The target is a cupin domain-containing protein from Aeromonas caviae.

Target sequence: MSCLHPSYPQGHFTALHCHPHAQYCYLHDGGGIITGRGEGELLMAGKICFIPAGWEHEFRVLRRSRLSLLYVPTSARTAFGPLQASTLLAGLFARLPELAEGEVKGAYLTVLGQELERADPLAARIPLTGELDPRLLRVLDRVC

Starting minibinder sequence: SKYEGMTKAELKEYFGRTIPSATEQFNNVMDALIKNNPGGSSALQKMLKFATKLFKEEVKESYELLKRLLAQ

Computed backbone of the complex, before any changes:
């Protein structure tokens, strides 16, 4: 398991891609939209989204955003979508970017991995067919 | 400028096709926000009302553009 803590400016766009490892995305601050395979998720502060290995997706940043991205080699989870963020998960994610590489960070990642595999999926994925309409994007940019 | 190079007929076809699709997308996003935030806070309700107002204004602007172009 590895992690990154990127910051993206408003308007950042990551074009269609995938990874060999499954991914957990946690939004510390800001807002964005993950879309792929006719589905989407509006990612807001404190929310977690799971992206399966090999799942093609795009990422659009609506506001300046800070994320934690966890890449896991294996997961029992197979479906794209939002996960319920427990108080424990939120606390672990809040600390993670502050930790230096070493044994303590490794322990945090081990606990995070186990708790993420236990997290309940949220039911509401957004059915999105075709490109997101510019009128919708302007609205979302103003409310997020 | 965002419609540069389109005729009046092309704009009418574009809005006639894309407004229903955009409305469906908007409703799907709003439904997901509600479902993923059970219990509904006052802040969520204010955000949903504001988003709905803004989206209606976007659709109205599309129709107002057509009205002006047809009057020329």
């Amino acid at each position: 398991m590895s992690c990154l803590h990127p910051s993206y400016p408003q308007g950042h766009f990551t074009a269609l891609h995938c990874h060999p490892h499954a991914q957990y995305c946690y939004l510390h601050d800001g807002g964005g939209i993950i879309t792929g395979r006719g589905e989407g998720e509006l990612l807001m502060a404190g929310k977690i989204c799971f992206i399966p290995a090999g799942w093609e997706h795009e990422f659009r940043v609506l506001r300046r955003s800070r994320l934690s991205l966890l890449y896991v080699p294996t997961s029992a989870r197979t479906a794209f979508g939002p996960l319920q963020a427990s108080t424990l998960l939120a606390g672990l994610f809040a600390r993670l970017p502050e930790l230096a590489e070493g044994e303590v960070k490794g322990a945090y990642l081990t606990v995070l991995g186990q708790e993420l595999e236990r997290a309940d999926p949220l039911a509401a994925r957004i059915p999105l067919t075709g490109e997101l309409d510019p009128r919708l994007l302007r609205v979302l940019d103003r409310v997020c | 400028s965002k419609y540069e190079g389109m005729t009046k007929a092309e704009l009418k076809e574009y809005f006639g096709r894309t407004i229903p699709s955009a409305t469906e997308q908007f409703n799907n996003v709003m439904d997901a926000l509600i479902k993923n935030n059970p219990g509904g806070s006052s802040a969520l309700q204010k955000m949903l009302k504001f988003a709905t107002k803004l989206f209606k204004e976007e659709v109205k602007e599309s129709y107002e553009l057509l009205k002006r172009l047809l009057a020329q």

All structures and outcomes described here are computational predictions, and none has been checked by experiment.

## Step 1: positions 19 and 29

The binder's first helix received two mutations, I to Y at position 19 and V to K at position 29. I19 had only grazed target R135, while V29 rested against target I126.

The variant severely underperformed the starting design in silico, leaving the latter as the incumbent. No reliable binding pose emerged. Lysine may have been unwelcome among the nonpolar side chains around position 29, though the bulky tyrosine could also have been responsible.

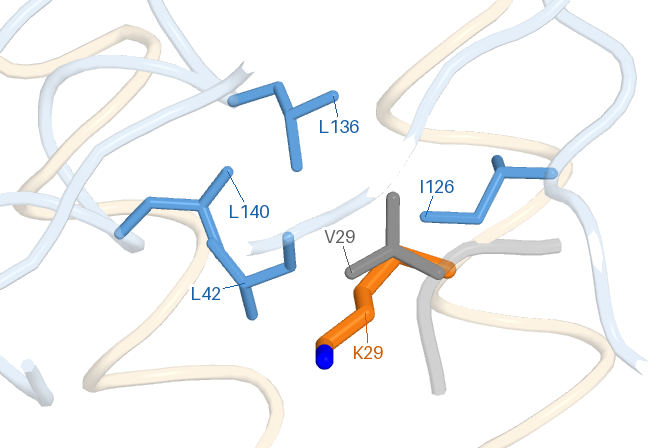
V to K at position 29, overlaid on the earlier design's pose near target I126, L136 and L140, with the old side chain gray, the new one orange and target residues blue. In every panel, a dashed line is a polar contact in that particular model; the discussion ignores those that don't recur across predictions.

## Step 2: positions 19 and 36

Binder I19, at the fringe of target R135, became W, alongside N to K at position 36. N36 had touched target L122 and hydrogen-bonded to the backbone of A124.

In silico, this pair underperformed by a wide margin, again without a trustworthy pose. Lysine cannot reproduce the geometry of asparagine's short amide, but a large aromatic at position 19 was common to both steps and remained a suspect.

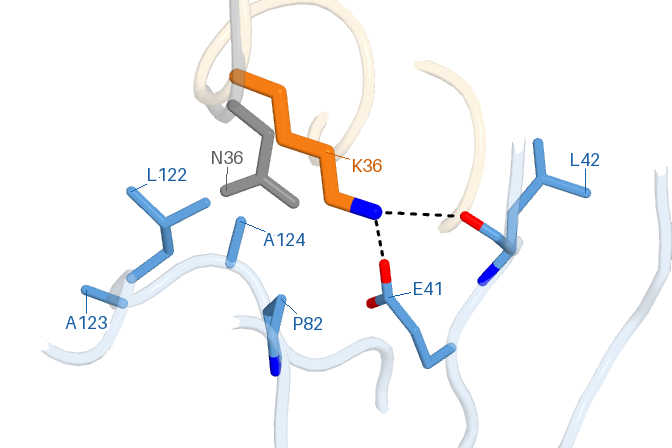
N to K at position 36, near target L122, A123 and A124.

## Step 3: positions 33 and 47

The mutations were L to F at position 33 and M to G at position 47. Binder L33 had leaned on target L42, and M47, in the second helix, on target M44.

The result underperformed the incumbent in silico. F33 reached both L42 and M44, but G47 made no lasting contact, and binder K35 and N36 lost their packing on target A124 and L122. Glycine may have weakened the helix, or the ring may have displaced its neighbours.

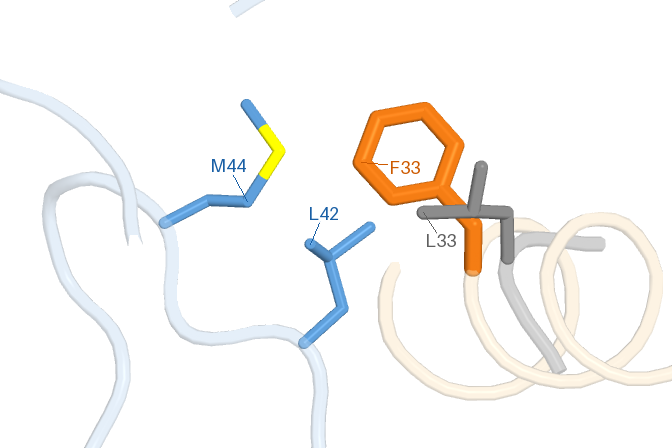
L to F at position 33, beside target L42 and M44.

## Step 4: positions 50 and 55

Two aromatics in the second helix were replaced: F to K at position 50 and F to M at position 55. They had packed against target V143 and V139, respectively.

This variant outperformed the starting design in silico and became the incumbent. K50 still touched V143 and added a hydrogen bond to the target backbone at R142, while M55 kept V139. Binder T18 gained a backbone hydrogen bond to target R135, N36 packed on A124, and M47 reached V143. More flexible side chains may have let the helices settle together, although neither mutation was tested alone.

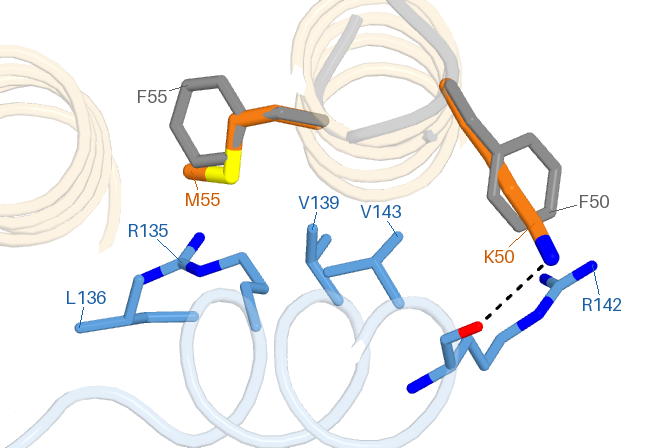
F to K at position 50 and F to M at position 55, facing target V139, R142 and V143.

## Step 5: positions 31 and 44

Next came D to N at position 31 and L to F at position 44. Neither binder residue had been in steady contact with the target.

The pair outperformed the incumbent in silico, and both mutations were carried forward. The new residues also stayed clear of the target, but binder F26 now touched target V139. Any benefit was probably indirect, perhaps through the binder's own packing or charge.

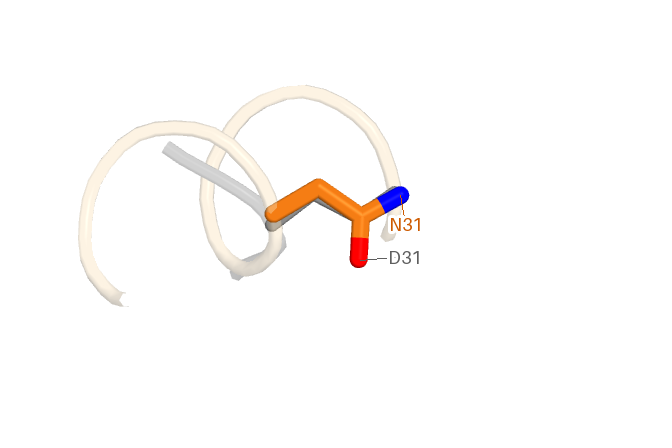
D to N at position 31, with no target residue near enough to show.

## Step 6: positions 12 and 54

This step combined K to I at position 12 with L to A at position 54. Binder K12 had no stable target partner, whereas L54 lay against target V139 and R142.

Together they underperformed in silico and were dropped. A54 retained both contacts, binder E57 gained a salt bridge to target R142, and I12 stayed off the interface. These contacts did not explain the decline.

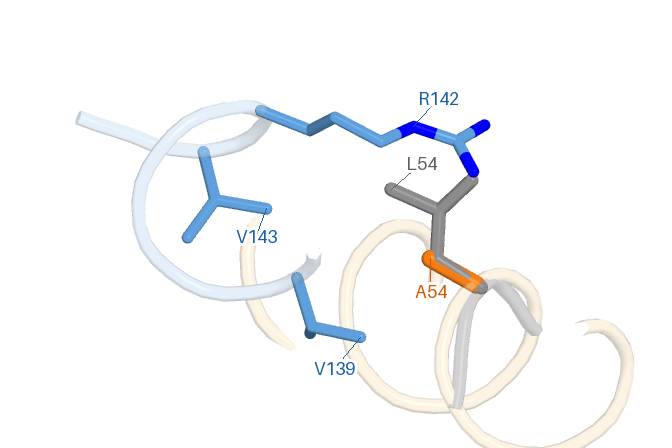
L to A at position 54, near target V139, R142 and V143.

## Step 7: positions 58 and 62

The binder lost two polar groups through E to L at position 58 and S to A at position 62. E58 had packed on target R135 and formed a salt bridge with R138, and S62 had hydrogen-bonded to R135.

The variant underperformed heavily in silico. L58 touched both arginines and A62 touched R135, but the polar bonds were gone, as were those from binder T18 to R135. Nonpolar contact was apparently a poor substitute beside these positively charged groups.

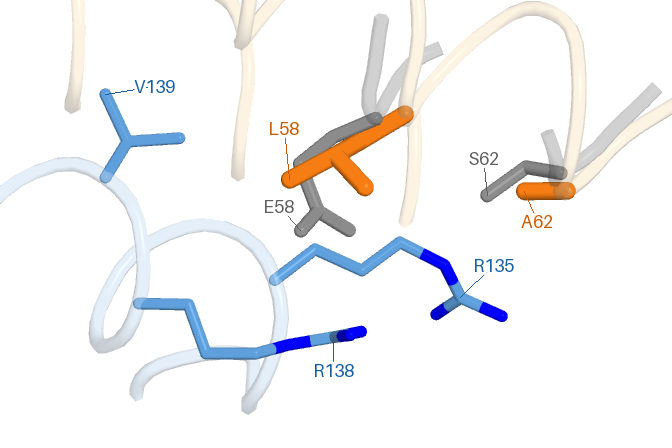
E to L at position 58 and S to A at position 62, opposite target R135 and R138.

## Step 8: positions 54 and 58

Here L to M at position 54 accompanied E to N at position 58. Binder L54 had covered target V139 and R142, and E58 had touched R135 and paired with R138.

The incumbent stayed, as the variant underperformed it by far in silico. M54 preserved leucine's contacts and N58 hydrogen-bonded to the backbone of R135, but the salt bridge vanished, along with binder K50's bond to R142. Polarity without negative charge seemed insufficient at position 58.

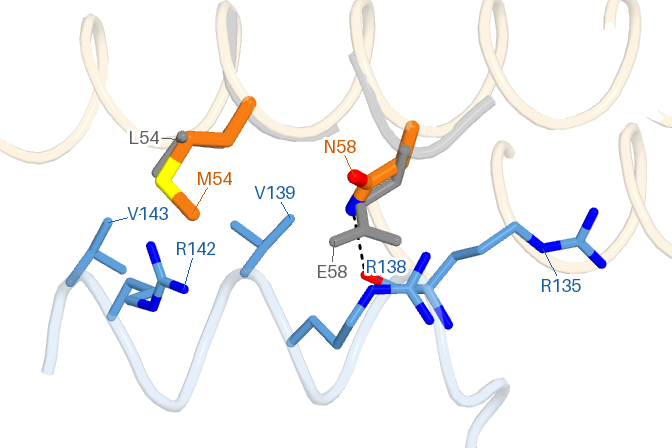
L to M at position 54 and E to N at position 58, along target R135, R138, V139 and R142.

## Step 9: positions 32 and 55

Each helix took one mutation, A to E at position 32 and M to Y at position 55. Binder A32 had nestled against target A124 and I126, and M55 against V139.

In silico, the combination markedly underperformed. E32 kept only I126. Y55 still touched V139, but binder F26 no longer did, and K35 left target A124. Both replacements were larger and carried polar groups, so either could have disturbed a snug nonpolar fit.

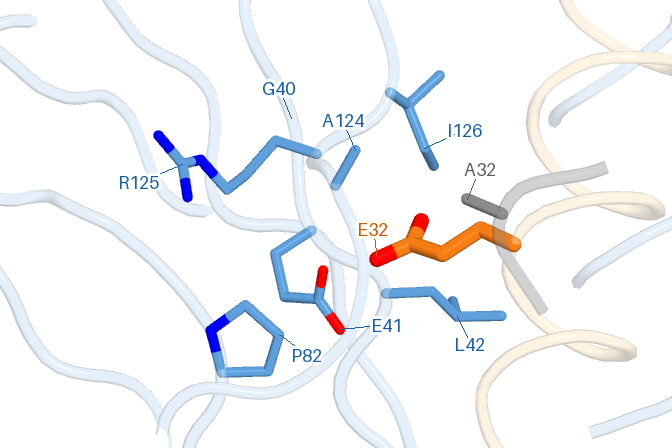
A to E at position 32, near target L42, A124 and I126.

## Step 10: positions 33 and 50

L to F at position 33 returned, now with K to R at position 50. In the incumbent, L33 only brushed target L42 and M44, while K50 touched V143 and bonded to the backbone of R142.

This design underperformed badly in silico. F33 packed against L42, M44 and L140, yet binder F26 lost V139, and K35 and N36 lost interactions with A124. R50 kept lysine's contacts but brought its charge close to target R142. Crowding by the ring and charge repulsion were both plausible causes.

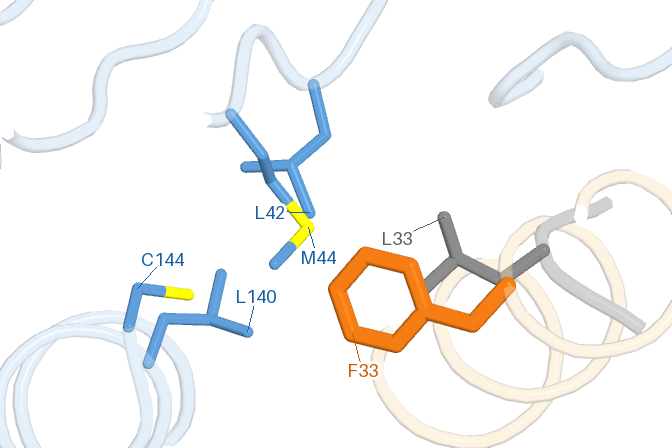
L to F at position 33, among target L42, M44 and L140.

## Step 11: positions 33 and 35

The same L to F at position 33 was paired with K to R at position 35. Binder L33 had lightly touched target L42 and M44, and K35 had lain on A124.

Substantial underperformance followed in silico. F33 contacted L42, M44, L140 and C144, while R35 only skimmed the target loop. Binder F26, V29 and N36 lost packing on V139, I126 and L122, respectively. Every F33 variant had gained contacts locally and lost others nearby, suggesting that the ring wedged the helix out of place.

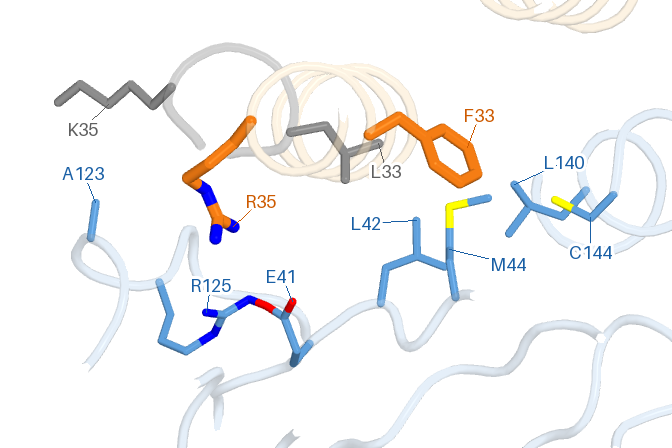
L to F at position 33 and K to R at position 35, near target L42, M44, R125 and L140.

## Step 12: positions 26 and 51

The mutations were F to M at position 26 and A to G at position 51. Binder F26 had packed against target L136 and V139, and A51 against V143.

The incumbent outperformed this variant in silico. M26 kept both partners, but G51 hardly reached V139 or V143, and binder Q25 lost target L132. Removing alanine's methyl group probably loosened the packing and the helix, and methionine may have filled less space than the ring.

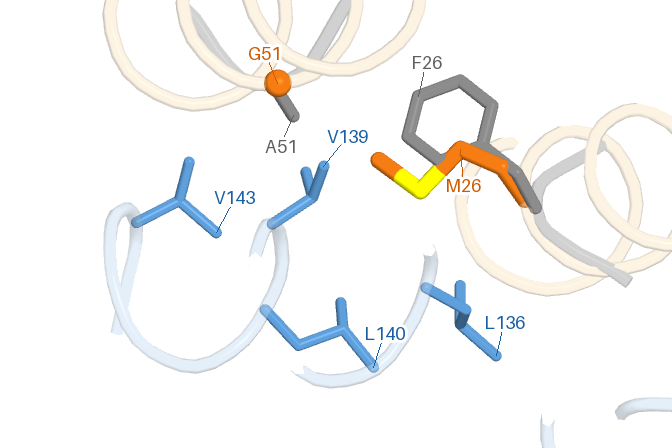
F to M at position 26 and A to G at position 51, against target L136, V139 and V143.

## Step 13: positions 26 and 50

F to A at position 26 was tested with K to R at position 50. Binder F26 had sat on target L136 and V139, and K50 had engaged V143 and the backbone of R142.

The pair fell far short, underperforming the incumbent in silico. A26 scarcely touched L136, and neighbouring Q25 lost target L128 and L136. R50 held lysine's contacts but again sat near the like charge of R142. A cavity left by the ring likely compounded that repulsion.

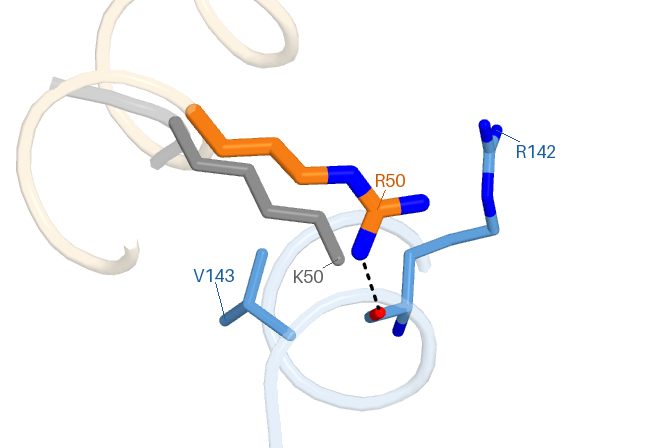
K to R at position 50, beside target R142 and V143.

## Step 14: positions 50 and 58

The second helix received K to P at position 50 and E to R at position 58. Binder K50 had contacted target R142 and V143, and E58 had touched R135 and formed the salt bridge to R138.

The variant strongly underperformed in silico. P50 had no steady target contact, and R58 still touched R135 but put positive charge beside R138. Proline tends to disrupt helices, and the charge reversal presumably turned attraction into repulsion.

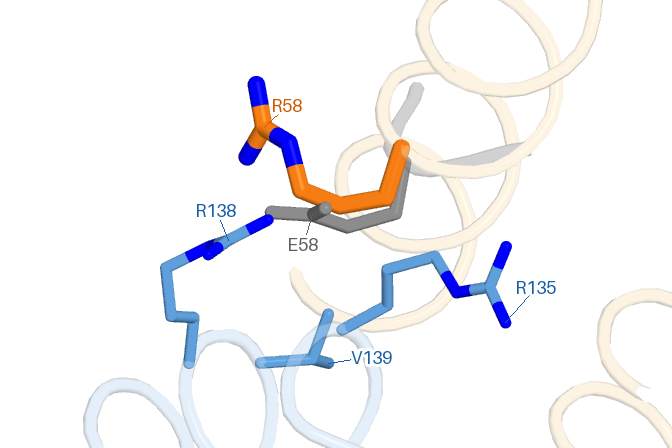
E to R at position 58, facing target R135 and R138.

## Step 15: positions 14 and 63

Two binder tyrosines without steady target contacts were mutated, Y to E at position 14 and Y to K at position 63.

The variant roughly matched the incumbent in silico and was not adopted. Neither new residue engaged the target, consistent with these positions tolerating charged side chains.

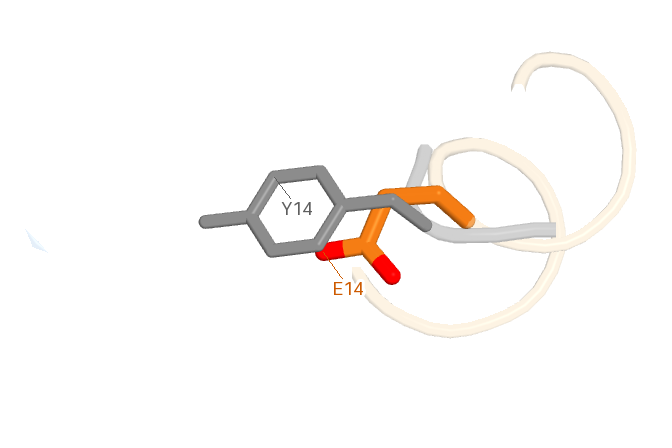
Y to E at position 14, with no target residue close enough to appear.

## Step 16: positions 21 and 54

S to N at position 21 was combined with L to A at position 54. Binder S21 had no lasting target contact, and L54 had packed on target V139 and R142.

In silico, this variant outperformed the incumbent and replaced it. N21 stayed off the interface, A54 kept V139, and binder V29 gained target L128. As in step 6, binder E57 formed a salt bridge with R142, suggesting that alanine made room for it. The opposite outcomes implied that the partner mutation mattered: I12 may have hurt, N21 may have helped, or both.

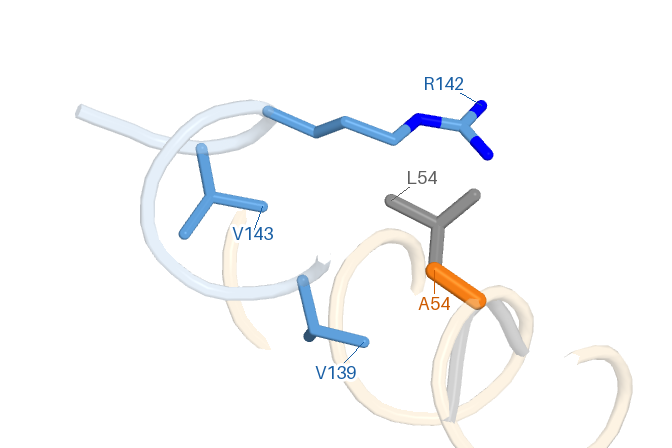
L to A at position 54, opposite target V139 and R142.

## Step 17: positions 33 and 54

The mutations were L to V at position 33 and A to Y at position 54. Binder L33 had grazed target L42 and M44, and A54 had rested on V139.

The new incumbent outperformed this variant by a large margin in silico. V33 only brushed L42. Y54 spread over V139, R142 and V143, while binder K50 lost its hold on the latter two. The tyrosine may have crowded out the lysine, and valine's weaker helix preference could have contributed.

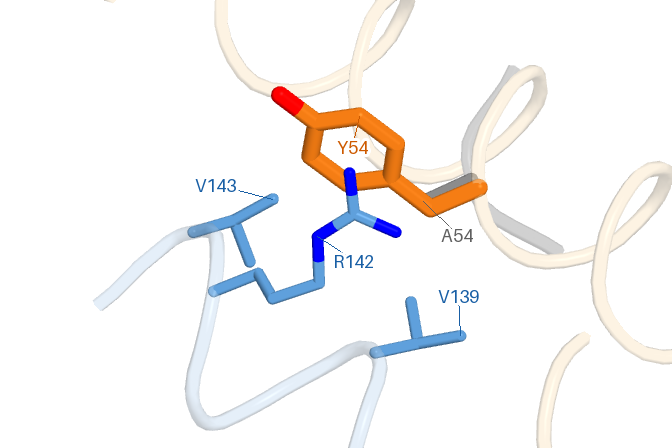
A to Y at position 54, over target V139, R142 and V143.

## The resulting design

The best design came from step 16 and carried N21, N31, F44, K50, A54 and M55. It far outperformed the starting design in silico, with a confidently predicted interface.

Final sequence: SKYEGMTKAELKEYFGRTIPNATEQFNNVMNALIKNNPGGSSAFQKMLKKATKAMKEEVKESYELLKRLLAQ

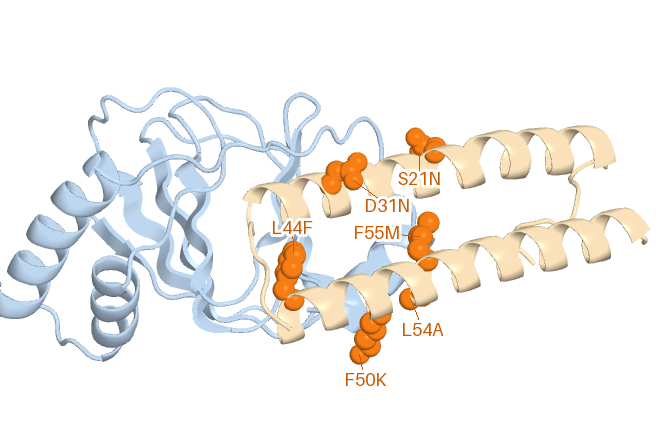
The final complex, with the target pale blue, the binder pale orange and the side chains that differ from the start as orange spheres.

## What the predictions favored

The models favored closely fitted nonpolar side chains against the target's I126, L128, L136, V139 and V143. The binder supplied a large ring at F26, compact residues at V29, A32, A51 and A54, and flexible methionines at 47 and 55. Leucine was retained at 33, where every phenylalanine variant fared worse despite added local contacts.

Polar groups complemented this packing. Binder T18 and S62 hydrogen-bonded to target R135, and the negative charges of E58 and E57 paired with R138 and R142. The amides of Q25, N28 and N36 bonded to the target's loop backbone, while K50 combined packing on V143 with a backbone bond to R142.

Because mutations came in pairs, individual effects remained inferences. The predictions nonetheless argued against losing the negative charge at 58, placing arginine at 50, adding bulky aromatics at 19, 33, 54 or 55, putting charged residues at 29, 32 or 36, and introducing glycine or proline into the second helix. They favored side chains that fit while leaving their neighbours' contacts intact.